Interviewer: What surface of the target does this binder cover?

Designer: A mostly helical patch on a TetR family transcriptional regulator from Bacillales, along with some adjoining loop residues. Every structure and outcome here is a computed prediction, and none comes from an experiment.

Interviewer: The target's sequence is: MPKITFFNLPEDKRENLVHAAKKEFARVPLYQASISNIIKDAKIPRGSFYQYFDDKEDAFFYLLNSHVSAYKLHFLEMLRKNNGDIFDAMIDFYTTIITEEKENLQFLRNLFLNMTHRIENVMARSFGENDLNEDFKKISNLINKERLNIQHEHEIFHMMQIISSVTFHNIVKKFAGELPFEEAVNNYRTEIYLLKKGFVSG

The binder is a 114-residue nanobody that starts as: QVQLVETGGGLVQPGGSLRLSCTASGFTFSKSILTWYRQAPGKQRELVAVIVSLKSGTNYTDSVRGRFTISRDNTKNMVYLQMNSLKPEDTAVYYCNVHTSDSWGQGTQVTVSS

Co-folded model of the target and the binder:
């Protein structure tokens, strides 16, 4: 967790430091990241980094939690905009992830191609770890269940786990294979429609 | 009811430019992902460009990247496609849409010929 001195920074200086950190984590994966590059880009004195963060991992997970929180809010918005149609919401969500600006795409690429247990836990916690979790319940309450062939919360949770696994795989394929944008969208749409056939009655 | 009206097509010489416009109604425009597709005679409709709602991010099929620009005006509920350096292979009927919709407008014809 960032130190109190980080949160006491003027907004423009805090944003500058966060941007410098994000630029470094977009350049290379976390394990290769250099605090020296962050402080040079932020134009802060040597050693000032440790006034704000315990280490580079502290800065990275602050950024990761911020991104995950923003994407969760955007996902909920997509679900509402699609009238609770989870399949359409996921197609919109996937398309959004792979249509980010260049720096954000490189950050996401490094993230998804270098997944760790700690990174997975941050993502799982934000979208609900089980069918009793309040974040999962919020999502489940927005899902239109009228046309689904399953109704119990436990089954809805596992439907979401299946969709999430397909989504994760497609994101990794897009980045690792450097797939053309329209191919990635078309492949994902096809797979989601196949899943939909398994979950929708009639 | 989703309604989509495409305009701005026409006949243009190679190297020329056109700006397509799409008026959209019947949905929450500012939160929607908007697309342009095209369909050449005898071919399947293909995705050309997308503009997402998050930070108005854009993406393109490789054949138009650097030549075409998608944009949106949330106050007017309009999406645009600026097409520069047009080539004969860009000849097609162009359609705008909401990303997950299977409803289509009439499209607008773009013909690139000398």

Numbering is sequential along each chain, with no antibody scheme, and each trial modifies the template, the best design so far. After K to R at position 55, in CDR2, how well does it bind?

Designer: Probably far less well. The lysine only grazes the target's E101 and N104, and the arginine variant has no reliable placement. Both side chains are positive, and those slight contacts don't explain the drop.

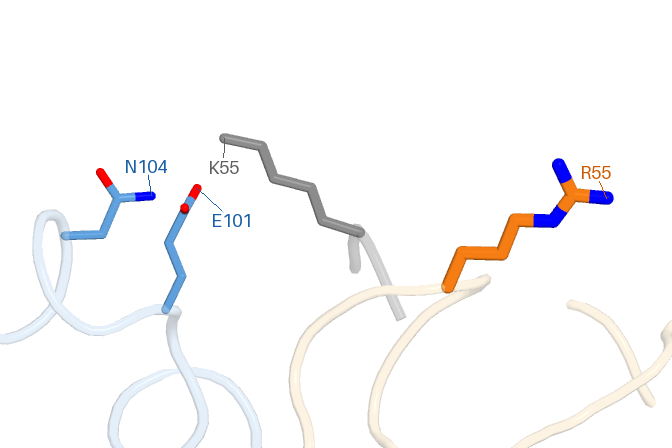
K to R at position 55, overlaid on the template's pose, with the old side chain gray, the new one orange, and target residues E101 and N104 blue. The close-ups each come from a single predicted structure, whose polar contacts are dashed; the discussion ignores those that don't recur across predictions.

Interviewer: What does K to R at position 31, in CDR1, do to the bound state?

Designer: It is predicted to destabilise it greatly. The lysine lies against the target's E77 and K81, whereas arginine leaves the pose uncertain. Its broader tip may fit poorly between them.

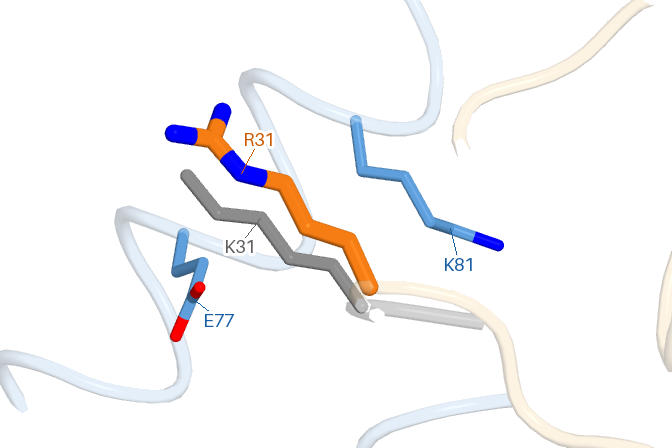
K to R at position 31, overlaid on the template's pose beside target residues E77 and K81.

Interviewer: Does V to W at position 50 with G to N at position 57, both in CDR2, outperform the template?

Designer: No, it is predicted to fall far short. The valine rests on the target's F181, and the glycine skims its T99. The variant cannot be placed with confidence. Tryptophan might crowd the target's aromatic ring, but neither mutation can be blamed separately.

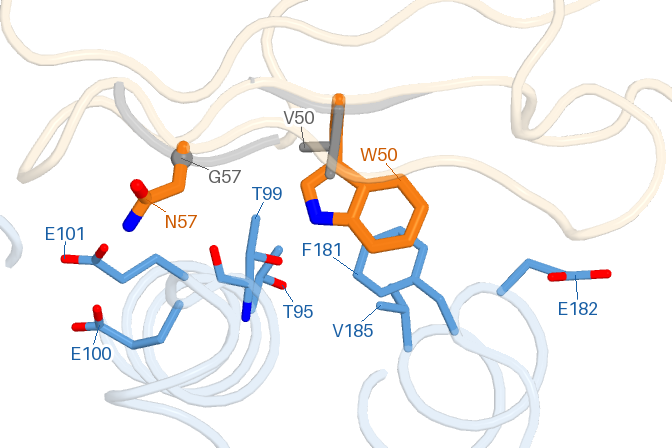
V to W at position 50 and G to N at position 57, overlaid on the template's pose, with target residues including T99, E101 and F181.

Interviewer: How well does it bind after G to D at position 57?

Designer: Probably much less well. The glycine's light touch on the target's T99 gives way to an unresolved pose. The target's E100 and E101 are nearby, so an added negative charge is plausibly repelled.

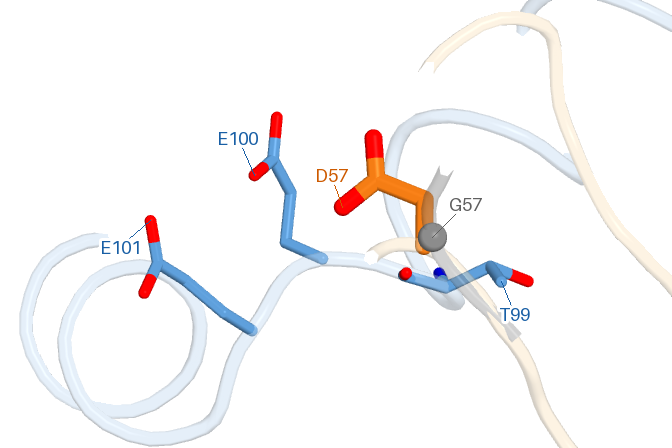
G to D at position 57, overlaid on the template's pose near target residues T99, E100 and E101.

Interviewer: How do K to Y at position 31 and N to F at position 59, in CDR2, affect the complex?

Designer: The modelled complex is strongly destabilised, with no dependable pose. Tyrosine removes a positive charge beside the target's E77. The asparagine sits against the target's T99 and F181 and hydrogen bonds to its I98 backbone, which a phenylalanine side chain cannot do. Either loss could matter.

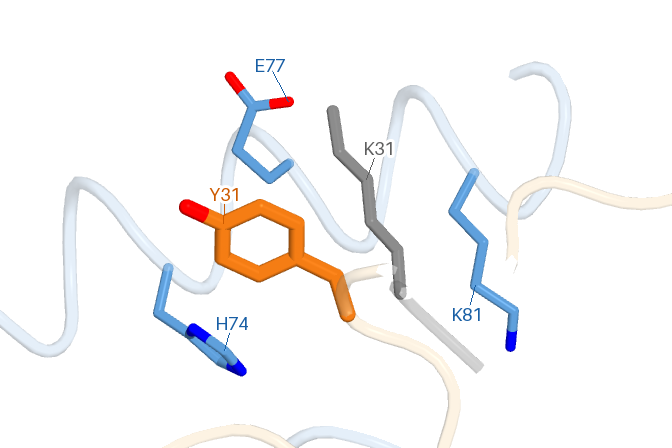
K to Y at position 31, with target residues H74, E77 and K81.

Interviewer: Does S to D at position 32, in CDR1, beat the template?

Designer: No, its predicted binding is far worse. The serine just brushes the target's K81, which might seem a good partner for aspartate, yet no convincing pose emerges. The contacts offer no explanation.

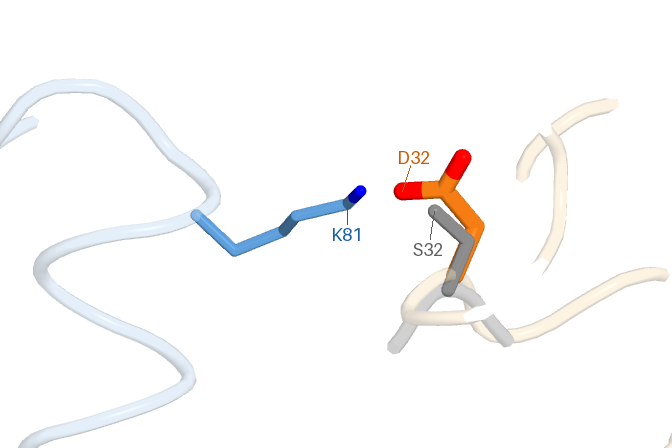
S to D at position 32, with target residue K81.

Interviewer: After T to S at position 58, in CDR2, how well does it bind?

Designer: Probably about as well as before. Both residues scarcely reach the target's T99, so threonine's methyl group seems dispensable. The binder's H99 gains a contact with the target's D92, but the template keeps its threonine.

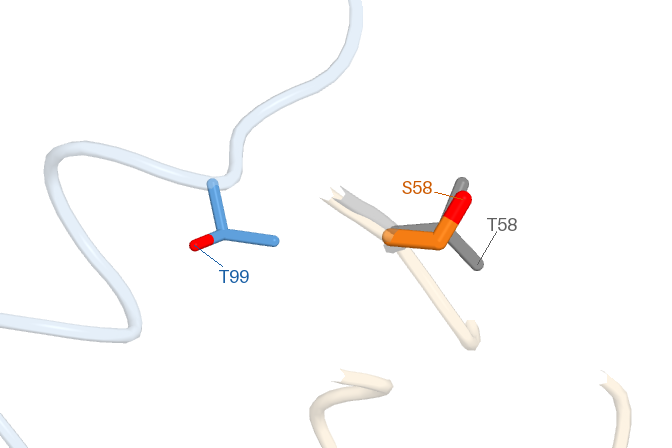
T to S at position 58, with target residue T99.

Interviewer: And the effect of T to D at position 58 on the bound state?

Designer: A large predicted destabilisation, leaving no trustworthy pose. Losing such a faint contact with the target's T99 is unlikely to explain it. Negative charge may be unwelcome near the target's acidic loop.

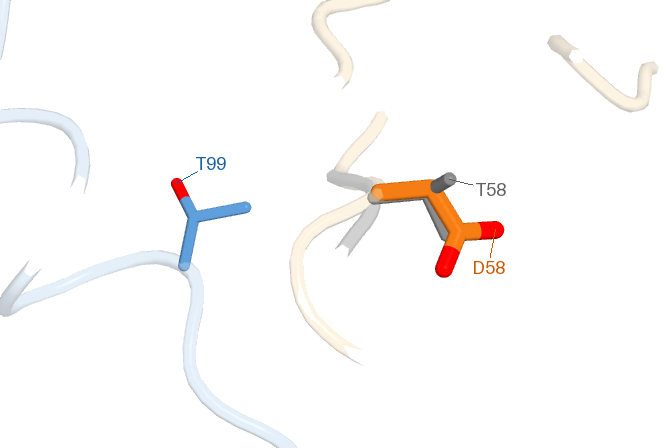
T to D at position 58, overlaid on the template's pose beside target residue T99.

Interviewer: Does V to N at position 52, in CDR2, outperform the template?

Designer: No, it is expected to bind less well. Valine nestles against the target's T95 and T99, while asparagine hydrogen bonds to that T99's backbone and side chain. The binder's I33 and V50 also gain contacts with the target's T95 and T99, respectively. Apparently these don't make up for valine's nonpolar fit.

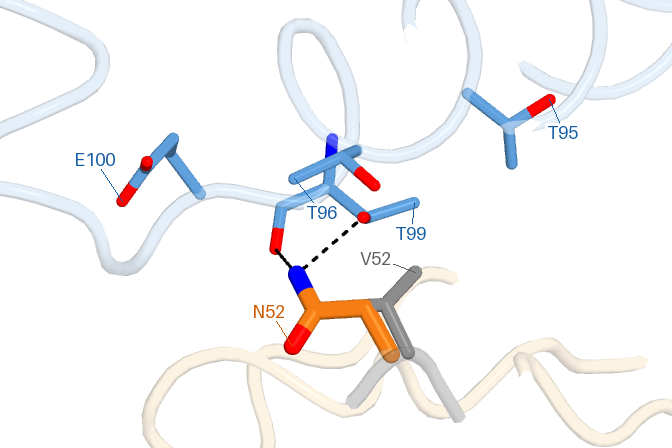
V to N at position 52, with target residues T95, T96, T99 and E100.

Interviewer: How well does it bind after I to N at position 33, in CDR1?

Designer: Probably far better, and this becomes the template. Isoleucine presses a hydrocarbon against the target's charged D92. Asparagine is similar in size but hydrogen bonds to that residue's side chain and backbone, which likely suits a carboxylate losing access to water. The binder's framework Y37 also gains a hydrogen bond to the target's R189.

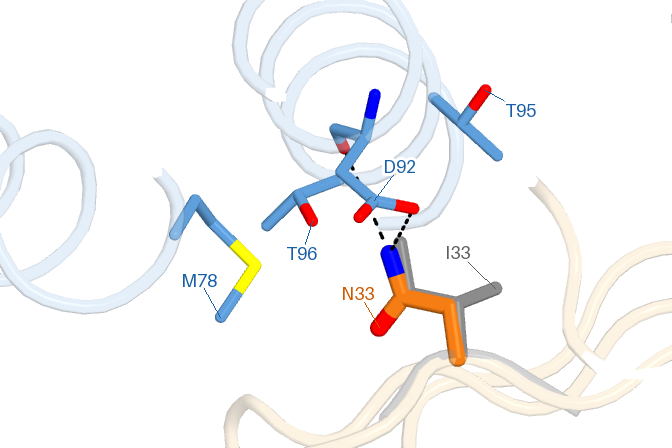
I to N at position 33, with target residues M78, D92, T95 and T96.

Interviewer: What do K to R at position 55 and G to R at position 57 do to the bound state?

Designer: They are predicted to stabilise it, and both join N33 in the template. The old residues barely reach the target's N104 and T99. Now R55 forms a salt bridge with the target's E100, while R57 lies along its T99 and E101, forming a salt bridge with the latter. Complementary charge is the likely benefit. Since R55 fares badly alone in the starting design, its effect seems to depend on the binder's N33, R57 or both.

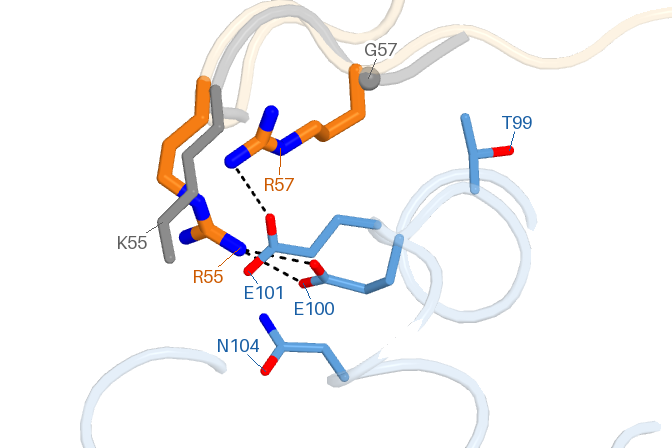
K to R at position 55 and G to R at position 57, with target residues T99, E100, E101 and N104.

Interviewer: Does S to G at position 53, in CDR2, with D to E at position 102, in CDR3, improve on that template?

Designer: No, it underperforms badly in the prediction. Glycine loses serine's faint contact with the target's H74 and M78, and the glutamate only grazes its Y193, where aspartate has no lasting partner. Packing against the target's T95 shifts from the binder's V52 to V50. Glycine may loosen CDR2, though the two effects cannot be separated.

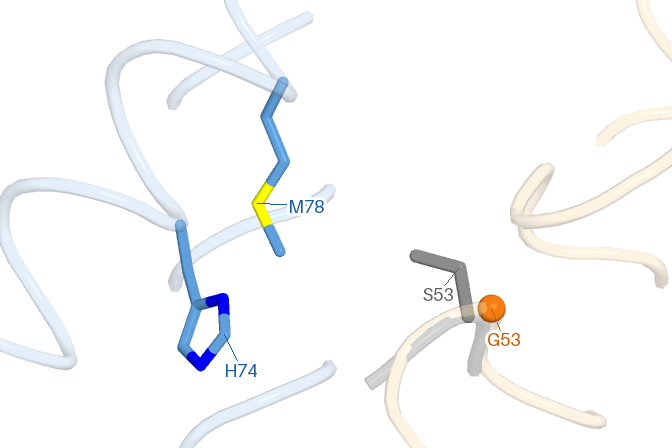
S to G at position 53, with target residues H74 and M78.

Interviewer: After H to A at position 99, in CDR3, how well does it bind?

Designer: Probably far less well. The histidine leans on the target's T95 and hydrogen bonds to it. Alanine loses that, keeping only the backbone hydrogen bond to the target's R189. The binder's V50 picks up contact with the target's T95, but apparently cannot stand in for the histidine ring.

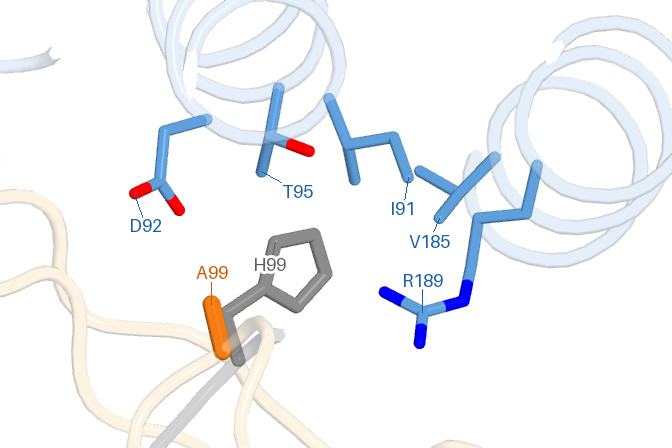
H to A at position 99, with target residues including I91, T95 and R189.

Interviewer: How does the complex respond to R to H at position 55 with N to I at position 59?

Designer: It is predicted to be much less stable, and the pose becomes uncertain. A mostly neutral histidine would struggle to replace the salt bridge to the target's E100, and isoleucine's side chain cannot hydrogen bond to the target's I98 backbone. Either could be responsible.

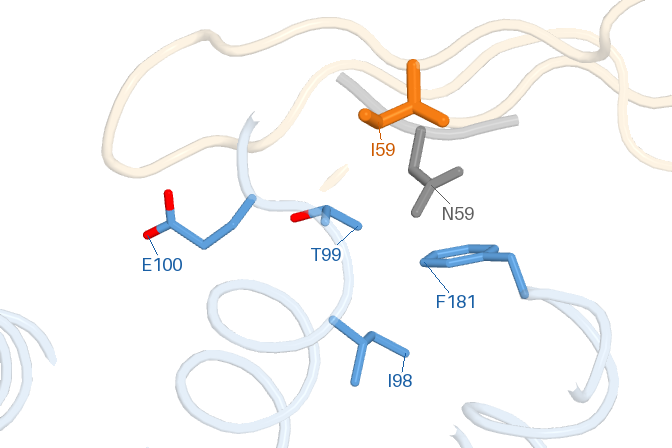
N to I at position 59, with target residues I98, T99, E100 and F181.

Interviewer: Does S to G at position 101, in CDR3, outperform the template?

Designer: Yes, it is predicted to bind better, and the mutation is kept. Neither residue makes lasting contact with the target, so contacts don't explain the gain. Glycine might let the loop turn more easily.

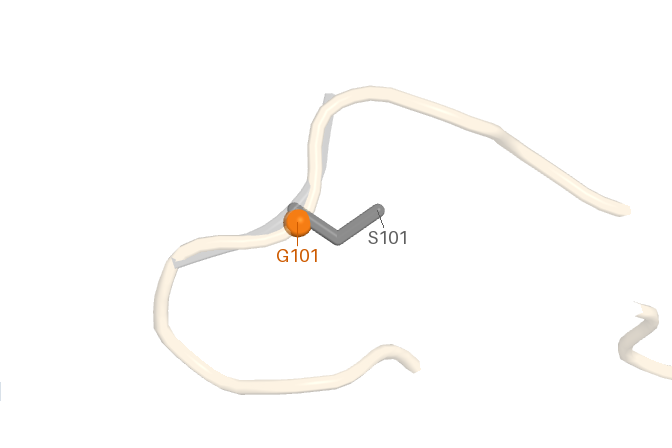
S to G at position 101, with no target residue close enough to be drawn.

Interviewer: Which design comes out best overall?

Designer: The one carrying N33, R55, R57 and G101. It has a confidently modelled interface and is predicted to bind far better than the start. Its sequence is: QVQLVETGGGLVQPGGSLRLSCTASGFTFSKSNLTWYRQAPGKQRELVAVIVSLRSRTNYTDSVRGRFTISRDNTKNMVYLQMNSLKPEDTAVYYCNVHTGDSWGQGTQVTVSS

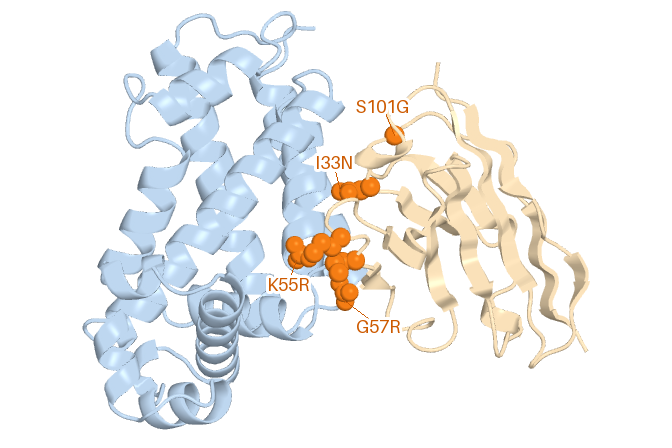
The whole final complex, with the target pale blue, the binder pale orange, and side chains that differ from the start as orange spheres.

Interviewer: So what does this target want from a binder?

Designer: The predictions favor polar partners for its acidic residues. The clearest is asparagine at binder position 33, bonding to the target's D92. With that present, they favor arginines together at 55 and 57 beside the target's E100 and E101, although only R55 retains its salt bridge in the final model. There, the binder's K31 also pairs with the target's E77.

They favor keeping the binder's H99 against the target's T95, and a small nonpolar V52 against its T95 and T99. The binder's L47 and V50 cover the target's F181, and the binder's N59 bonds to the target's I98 backbone, though no trial isolates those three. Away from direct contact, glycine is preferred to serine at binder position 101.

They disfavor aspartate at binder positions 32, 57 and 58, arginine at 31, asparagine at 52 and alanine at 99. Paired mutations also cast doubt on a bulky ring at 50 and hydrophobic residues at 59. Here, new hydrogen bonds seem to pay where they satisfy a charged group, but not where they replace good nonpolar packing.